# Designing a minibinder against a bacterial PAS domain protein

The target was a PAS domain-containing protein from Alphaproteobacteria, and the binder was a helical miniprotein of 73 residues.

Target sequence: MWKPKSKSFDDPLTFEEVPTDHPAHLFYKYWRLLCGKRKFALKSDFDPAKVSALLPNIAITRLDYSAPEFDIFVTLVGERIRYLLSIEASGSYRHDYFSGDELEDRLYLYDHMAKEQLVKFFRMKAPFKGREFNKYIVGLFPFSSDGEKVDHFFLVIESI

Starting binder: MTKKEAIKLLKIIFEIFKSKNGNITDEELKSLKKIFDEVVEELAKAKDLSPDTITLAKNIKSIFKFYEKGYKS

Predicted structure:
Amino acid sequence: MWKPKSKSFDDPLTFEEVPTDHPAHLFYKYWRLLCGKRKFALKSDFDPAKVSALLPNIAITRLDYSAPEFDIFVTLVGERIRYLLSIEASGSYRHDYFSGDELEDRLYLYDHMAKEQLVKFFRMKAPFKGREFNKYIVGLFPFSSDGEKVDHFFLVIESI
Amino acid sequence: MTKKEAIKLLKIIFEIFKSKNGNITDEELKSLKKIFDEVVEELAKAKDLSPDTITLAKNIKSIFKFYEKGYKS
């Protein structure tokens, strides 16, 4: 059983434990429609106009297995997430701004979730000084660019 | 343009995005953005915008930001 070492991870949550008005709960409904019978959604089917109110809460990551070591590329970070976490990570790899346990936990989690085609929710602690008391929920939603493997995760984040 | 016309254009822009189902071209985005910027400028002059209108404008702005960030590439 995976046990994160970093301070950022508080608890895993079931979907039912995510408040019904939380952006991750709302996005789950849309993501389920995109999935159909699959355990993941096709990235090509995502339409920003269908969830326009949630866009500030969305970040997009791409799993990059082509480098000597696996890493996670951050394609896009919504405006609300940048505010909550004080991160400007768009166009960066996770190793550019995380190290040690923060990086290692995420590399393991994303690789595991991609291979097992999982959706997961976590209660998290905000790691930045200006928001030291902020807790948030993240939902990690599997997406595929080729219809075969999970190679992207959409993150949906809001404080609690 | 008038406040009423600006509000109507907001709704039209949103309906265009929805009708494309994510299949909007760069040329179409550019054209819509030009109209949207004019609409926002007119609405900034208005005193009594409804919460629904403000929310719609914010949601459309978010759609443009997503496309500008190259989400589809």
């Amino acid at each position: 059983m995976w046990k994160p070492k970093s301070k950022s991870f508080d608890d895993p949550l079931t979907f039912e434990e995510v408040p019904t008005d939380h952006p991750a709960h709302l996005f789950y409904k849309y993501w389920r429609l995109l999935c159909g019978k699959r355990k993941f959604a096709l990235k090509s089917d995502f339409d920003p106009a269908k969830v326009s109110a949630l866009l500030p809460n969305i970040a997009i990551t791409r799993l990059d297995y082509s480098a000597p070591e696996f890493d996670i590329f951050v394609t896009l970070v919504g405006e609300r997430i940048r505010y909550l976490l004080s991160i400007e990570a768009s166009g960066s790899y996770r190793h550019d701004y995380f190290s040690g346990d923060e990086l290692e936990d995420r590399l393991y989690l994303y690789d595991h979730m991609a291979k097992e085609q999982l959706v997961k929710f976590f209660r998290m602690k905000a790691p930045f000084k200006g928001r030291e008391f902020n807790k948030y929920i993240v939902g990690l939603f599997p997406f595929s660019s080729d219809g075969e493997k999970v190679d992207h995760f959409f993150l949906v984040i809001e404080s609690i | 343009m008038t406040k009423k016309e600006a509000i109507k254009l907001l709704k039209i822009i949103f309906e265009i995005f929805k009708s494309k189902n994510g299949n909007i071209t760069d040329e179409e985005l550019k054209s819509l953005k030009k109209i949207f910027d004019e609409v926002v400028e007119e609405l900034a002059k208005a005193k009594d915008l409804s919460p629904d209108t403000i929310t719609l404008a914010k949601n459309i702005k978010s759609i443009f930001k997503f496309y500008e960030k190259g989400y589809k590439s």

The site on the target combined helical residues (K43, P48, A49, K50, S52, A53, L55, P56, E79 and R82), loop residues F46 and D47, and strand residues I58, I60 and L76. All structures and binding outcomes described here came from computation, not from measurement. Each trial made one mutation in the current lead, beginning with the starting binder.

1. I63L left predicted binding about the same. In the binder's third helix, isoleucine had rested against target A49 and S52, and leucine also reached P48 and L55. Other contacts slipped, including the hydrogen bond from binder N21 to target K50, perhaps cancelling any gain. I63 stayed.

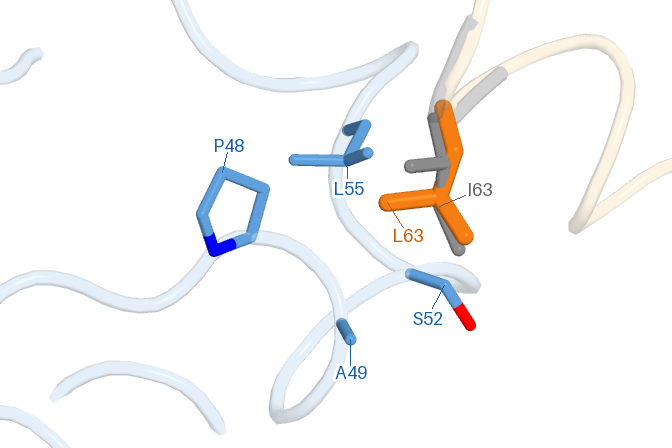
I63L beside target P48, A49, S52 and L55, with the old side chain in gray, the new one in orange and target residues in blue. Throughout, dashed lines are the polar contacts of just the one model drawn; the discussion ignores those that don't recur across predictions.

2. K72Q made no real difference to predicted binding. This loop lysine had only grazed target K43, S44 and F46, and glutamine found no lasting contact. The positive charge seemed to contribute little, and the current lead was unchanged.

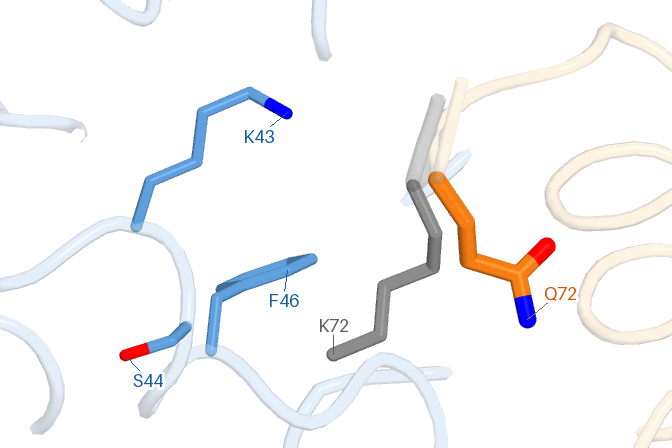
K72Q with target K43, S44 and F46.

3. Y71E was about as good a predicted binder as the current lead. The loop tyrosine had packed against target F46, P48 and I60, with hydrogen bonds to K43 and the F46 backbone. Glutamate kept only I60, but met L76 and hydrogen-bonded to T75, which may have compensated. It was not adopted.

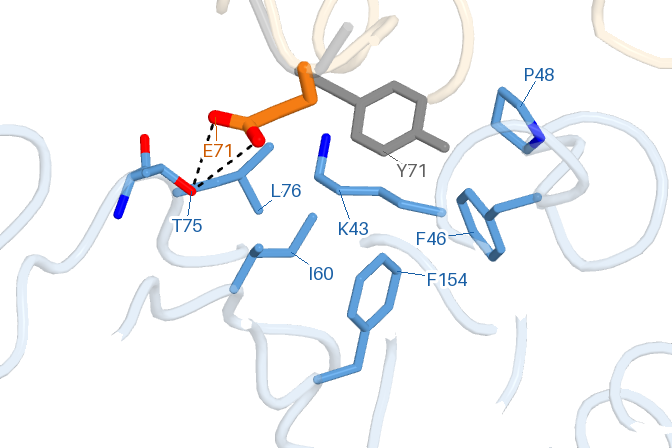
Y71E among target K43, F46, P48, I60, T75 and L76.

4. With Y71F, predicted binding again held level. Removing the hydroxyl cost the hydrogen bond to the target's F46 backbone, and the I60 contact went too, though the ring still lay against F46 and P48. The backbone of binder S73 gained a hydrogen bond to target K43. The hydroxyl looked dispensable, but Y71 remained.

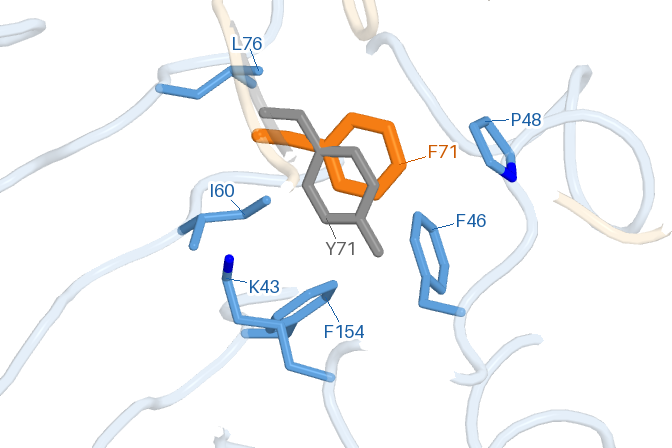
Y71F near target K43, F46, P48 and I60.

5. K18M was predicted to strengthen binding. Lysine, in the binder's first helix, had hardly reached target D47, A49 and K50, whereas methionine settled against A49 and K50. An uncharged, hydrophobic chain probably suited the alanine's methyl group and avoided placing one lysine beside another. Binder K65 also packed against target E79. This variant became the current lead.

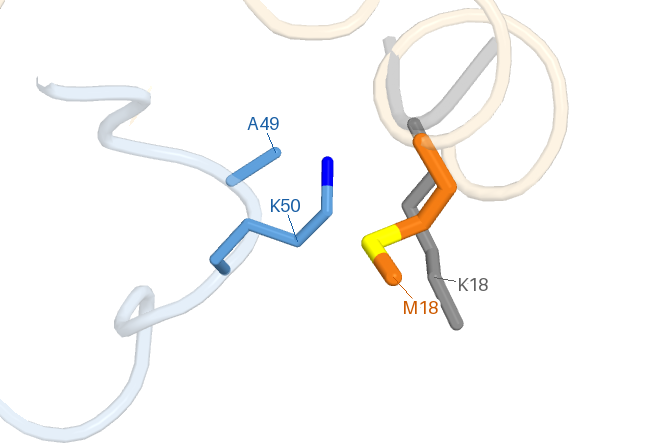
K18M next to target A49 and K50.

6. S73Q had no appreciable effect on predicted binding. At the binder's C-terminus, serine and glutamine both merely brushed target K43, so the longer side chain apparently found nothing to hold. Serine was retained.

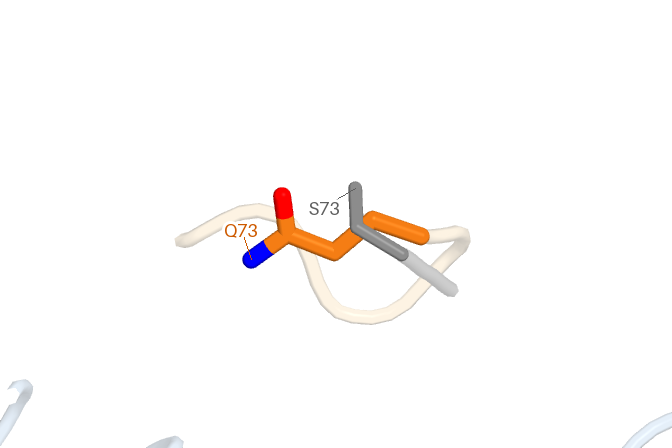
S73Q, with no target residue near enough to be drawn.

7. Y67W gave a poorer predicted binder and was dropped. Both rings packed against target P48 from the third helix, so the extra bulk brought no new partner, while binder K65 lost its packing against target E79. Tryptophan may have nudged the helix, though the contacts did not establish a cause.

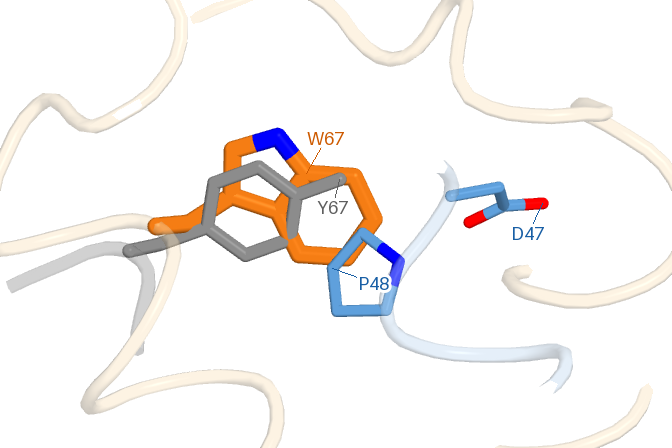
Y67W beside target D47 and P48.

8. K69G neither strengthened nor weakened predicted binding to any clear degree. Late in the third helix, lysine had packed against target L76 and hydrogen-bonded to the V77 backbone, but sat near the positive R82. Glycine only skimmed T75 and L76, so lost contacts and relieved repulsion may have balanced. Binder K65 again lost its packing against target E79, making that a doubtful explanation for the Y67W result. K69 was kept.

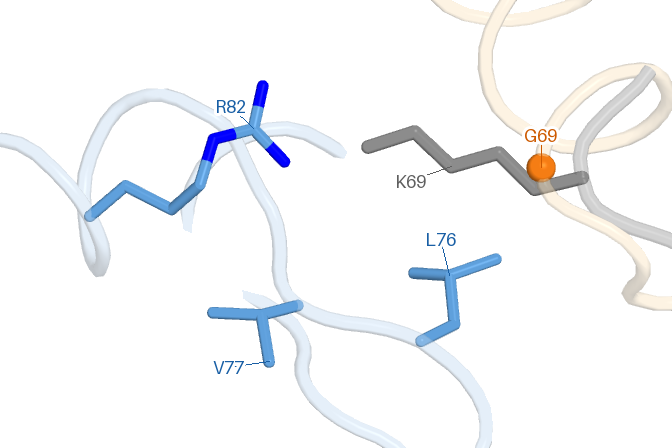
K69G with target L76, V77 and R82.

9. N59S was predicted to weaken binding sharply. From the third helix, asparagine had fitted against target S52 and A53, while the shorter serine scarcely reached S52. Such small target residues probably needed a partner long enough to close the gap. The mutation was discarded.

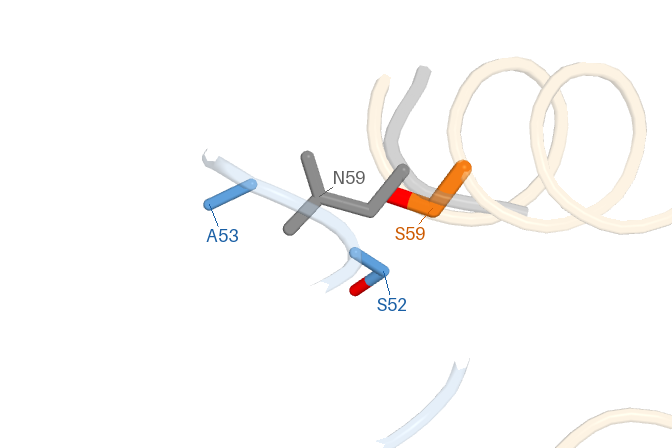
N59S facing target S52 and A53.

10. F66I produced a far poorer predicted binder. Phenylalanine had extended from the third helix into a hydrophobic pocket lined by target F46, P48, L55, I58, I60 and L76. With isoleucine, the binder could not be placed reliably, leaving no new contacts to compare. A shorter, branched side chain presumably could not fill the pocket as the ring had. F66 stayed.

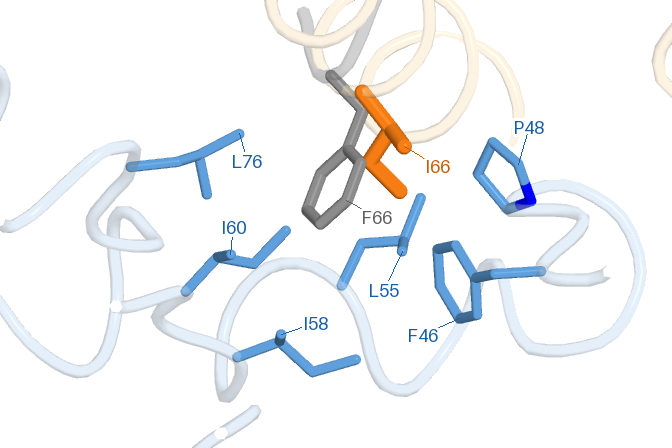
F66I laid onto the earlier design's pose, amid target F46, P48, L55, I58, I60 and L76.

11. Y71W was a better predicted binder and took over as the current lead, carrying M18 with it. Like phenylalanine, tryptophan kept the backbone hydrogen bond to target K43 and the packing against F46 and P48, while giving up tyrosine's other contacts. The backbone of binder K72 also bonded to target K43. The broader ring may have covered this patch more fully, but the similar contacts of Y71F left the gain only partly explained.

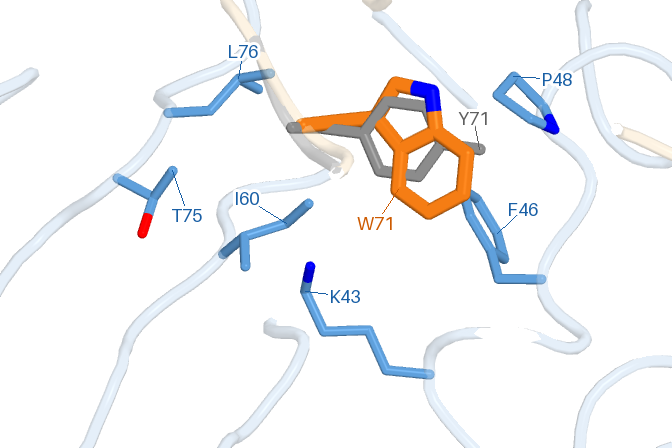
Y71W among target K43, F46, P48, I60, T75 and L76.

12. M18W left predicted binding essentially where it was. Tryptophan covered target A49 and K50 as methionine had, and added a hydrogen bond to K50 involving the backbone. The position seemed to reward hydrophobic packing without needing extra size, and M18 was carried forward.

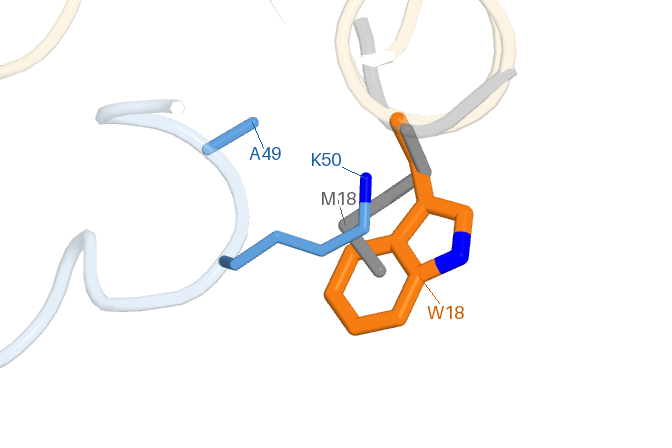
M18W against target A49 and K50.

13. F14Q brought little change in predicted binding. This first-helix phenylalanine had been at the fringe of target A49 and S52, and glutamine made no consistent contact. Binder F17 now packed against target A49, possibly making up for a small loss. The mutation was not kept.

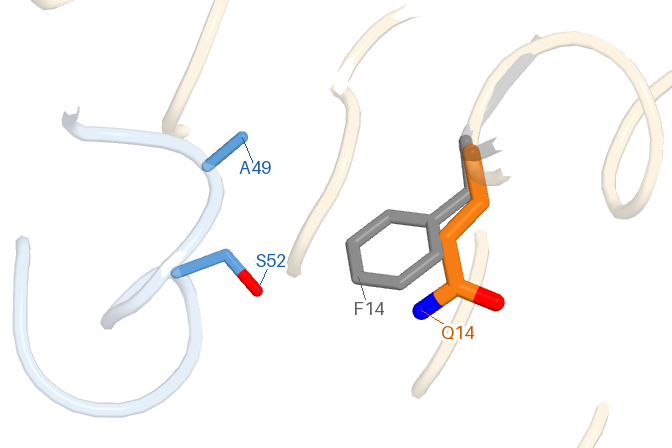
F14Q near target A49 and S52.

14. S62I was predicted to weaken binding greatly. Serine had tucked against target L55 from the third helix. Isoleucine touched both L55 and P56, but binder N59 lost its hold on target A53. Although hydrophobic like its neighbours on the target, the branched side chain may have propped the helix away. It was rejected.

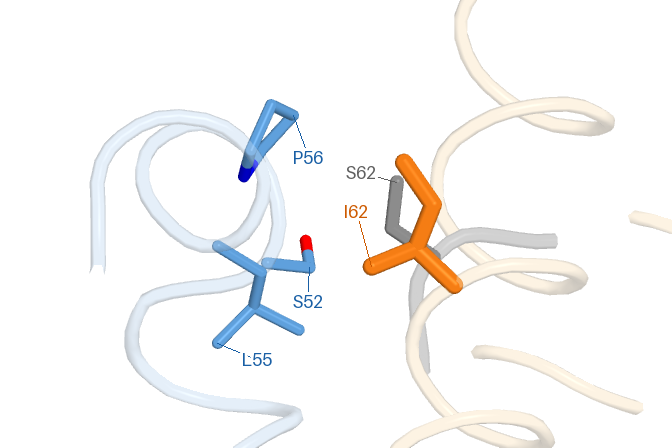
S62I beside target S52, L55 and P56.

15. G22K made a much poorer predicted binder and was set aside. The loop glycine had formed a backbone hydrogen bond to target D47, which lysine kept while adding packing against S44, D45 and D47. However, binder W71 and K72 lost their backbone bonds to target K43, and binder F66 shifted from target I58 to I60. Even beside acidic residues, the added side chain seemed to disturb the wider fit.

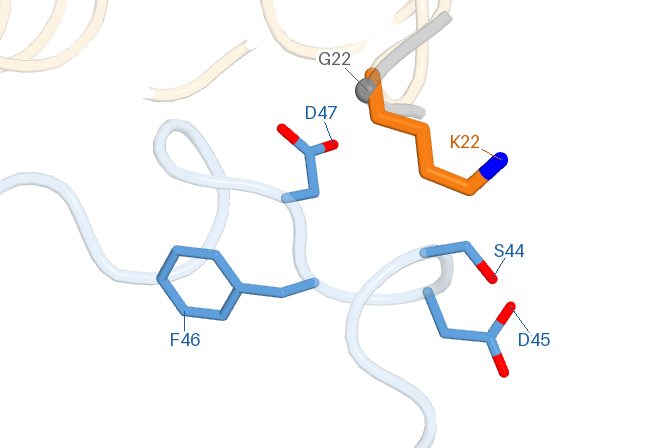
G22K alongside target S44, D45, F46 and D47.

16. F17K caused a large drop in predicted binding. The first-helix phenylalanine had made only glancing contact with target D47 and A49, yet the lysine variant had no dependable modelled position on the target. Those slight contacts did not explain the loss, and the ring may instead have supported the binder's own fold. F17 was retained.

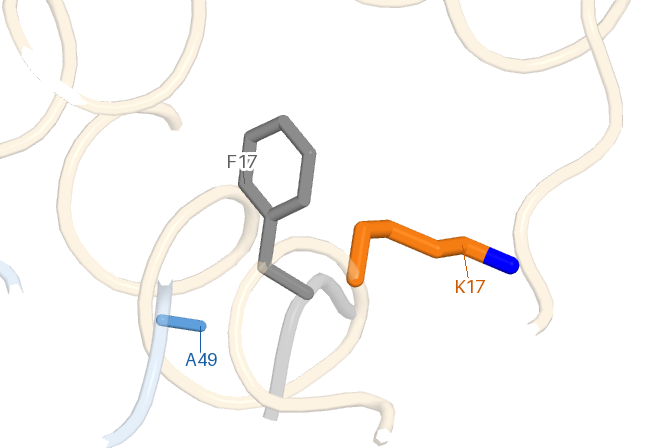
F17K laid onto the earlier design's pose, near target A49.

17. S62R was a far poorer predicted binder and was not adopted. Where serine had met only target L55, arginine also reached P56 and formed a salt bridge with E79. As with isoleucine, though, binder N59 came away from target A53, and here binder K72 also lost its backbone bond to target K43. Two chemically different replacements faring alike suggested that size was the problem.

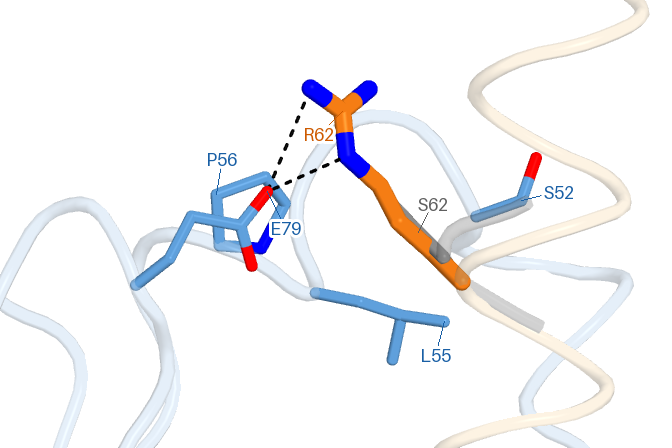
S62R with target S52, L55, P56 and E79.

The best design overall was K18M+Y71W, a far better predicted binder than the starting sequence, with a confidently modelled interface.

Final binder: MTKKEAIKLLKIIFEIFMSKNGNITDEELKSLKKIFDEVVEELAKAKDLSPDTITLAKNIKSIFKFYEKGWKS

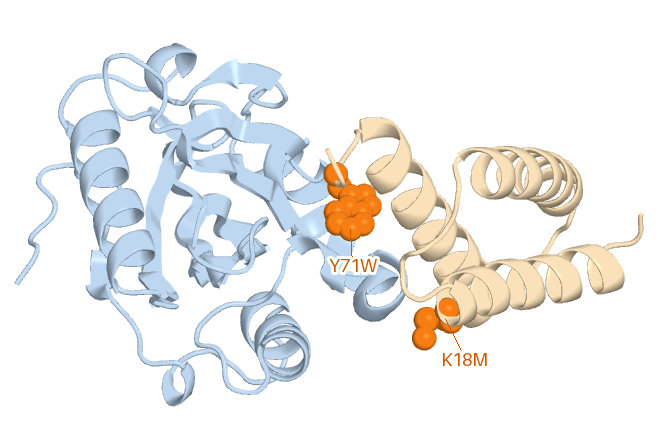
The final complex, with the target in pale blue, the binder in pale orange and the changed side chains, M18 and W71, as orange spheres.

For this target, the predictions favored an interface built on the binder's third helix. F66 supplied an aromatic ring for the pocket around target F46, P48, L55, I58 and L76. N59 had the reach to meet target S52 and A53, a small S62 fitted against target L55, and Y67 suited target P48. Around that core, they favored a hydrophobic residue at binder position 18, over target A49 and K50, and tryptophan at 71, against target F46 and P48. Binder G22 and F17 were best left in place.

The predictions argued against shrinking binder residues 59 or 66, enlarging 62 or 67, and putting lysine at 17 or 22. Binder positions 14, 63, 69, 72 and 73 tolerated the substitutions tried. Extra contacts, even a salt bridge, did not strengthen predicted binding when they came with a disturbed fit elsewhere.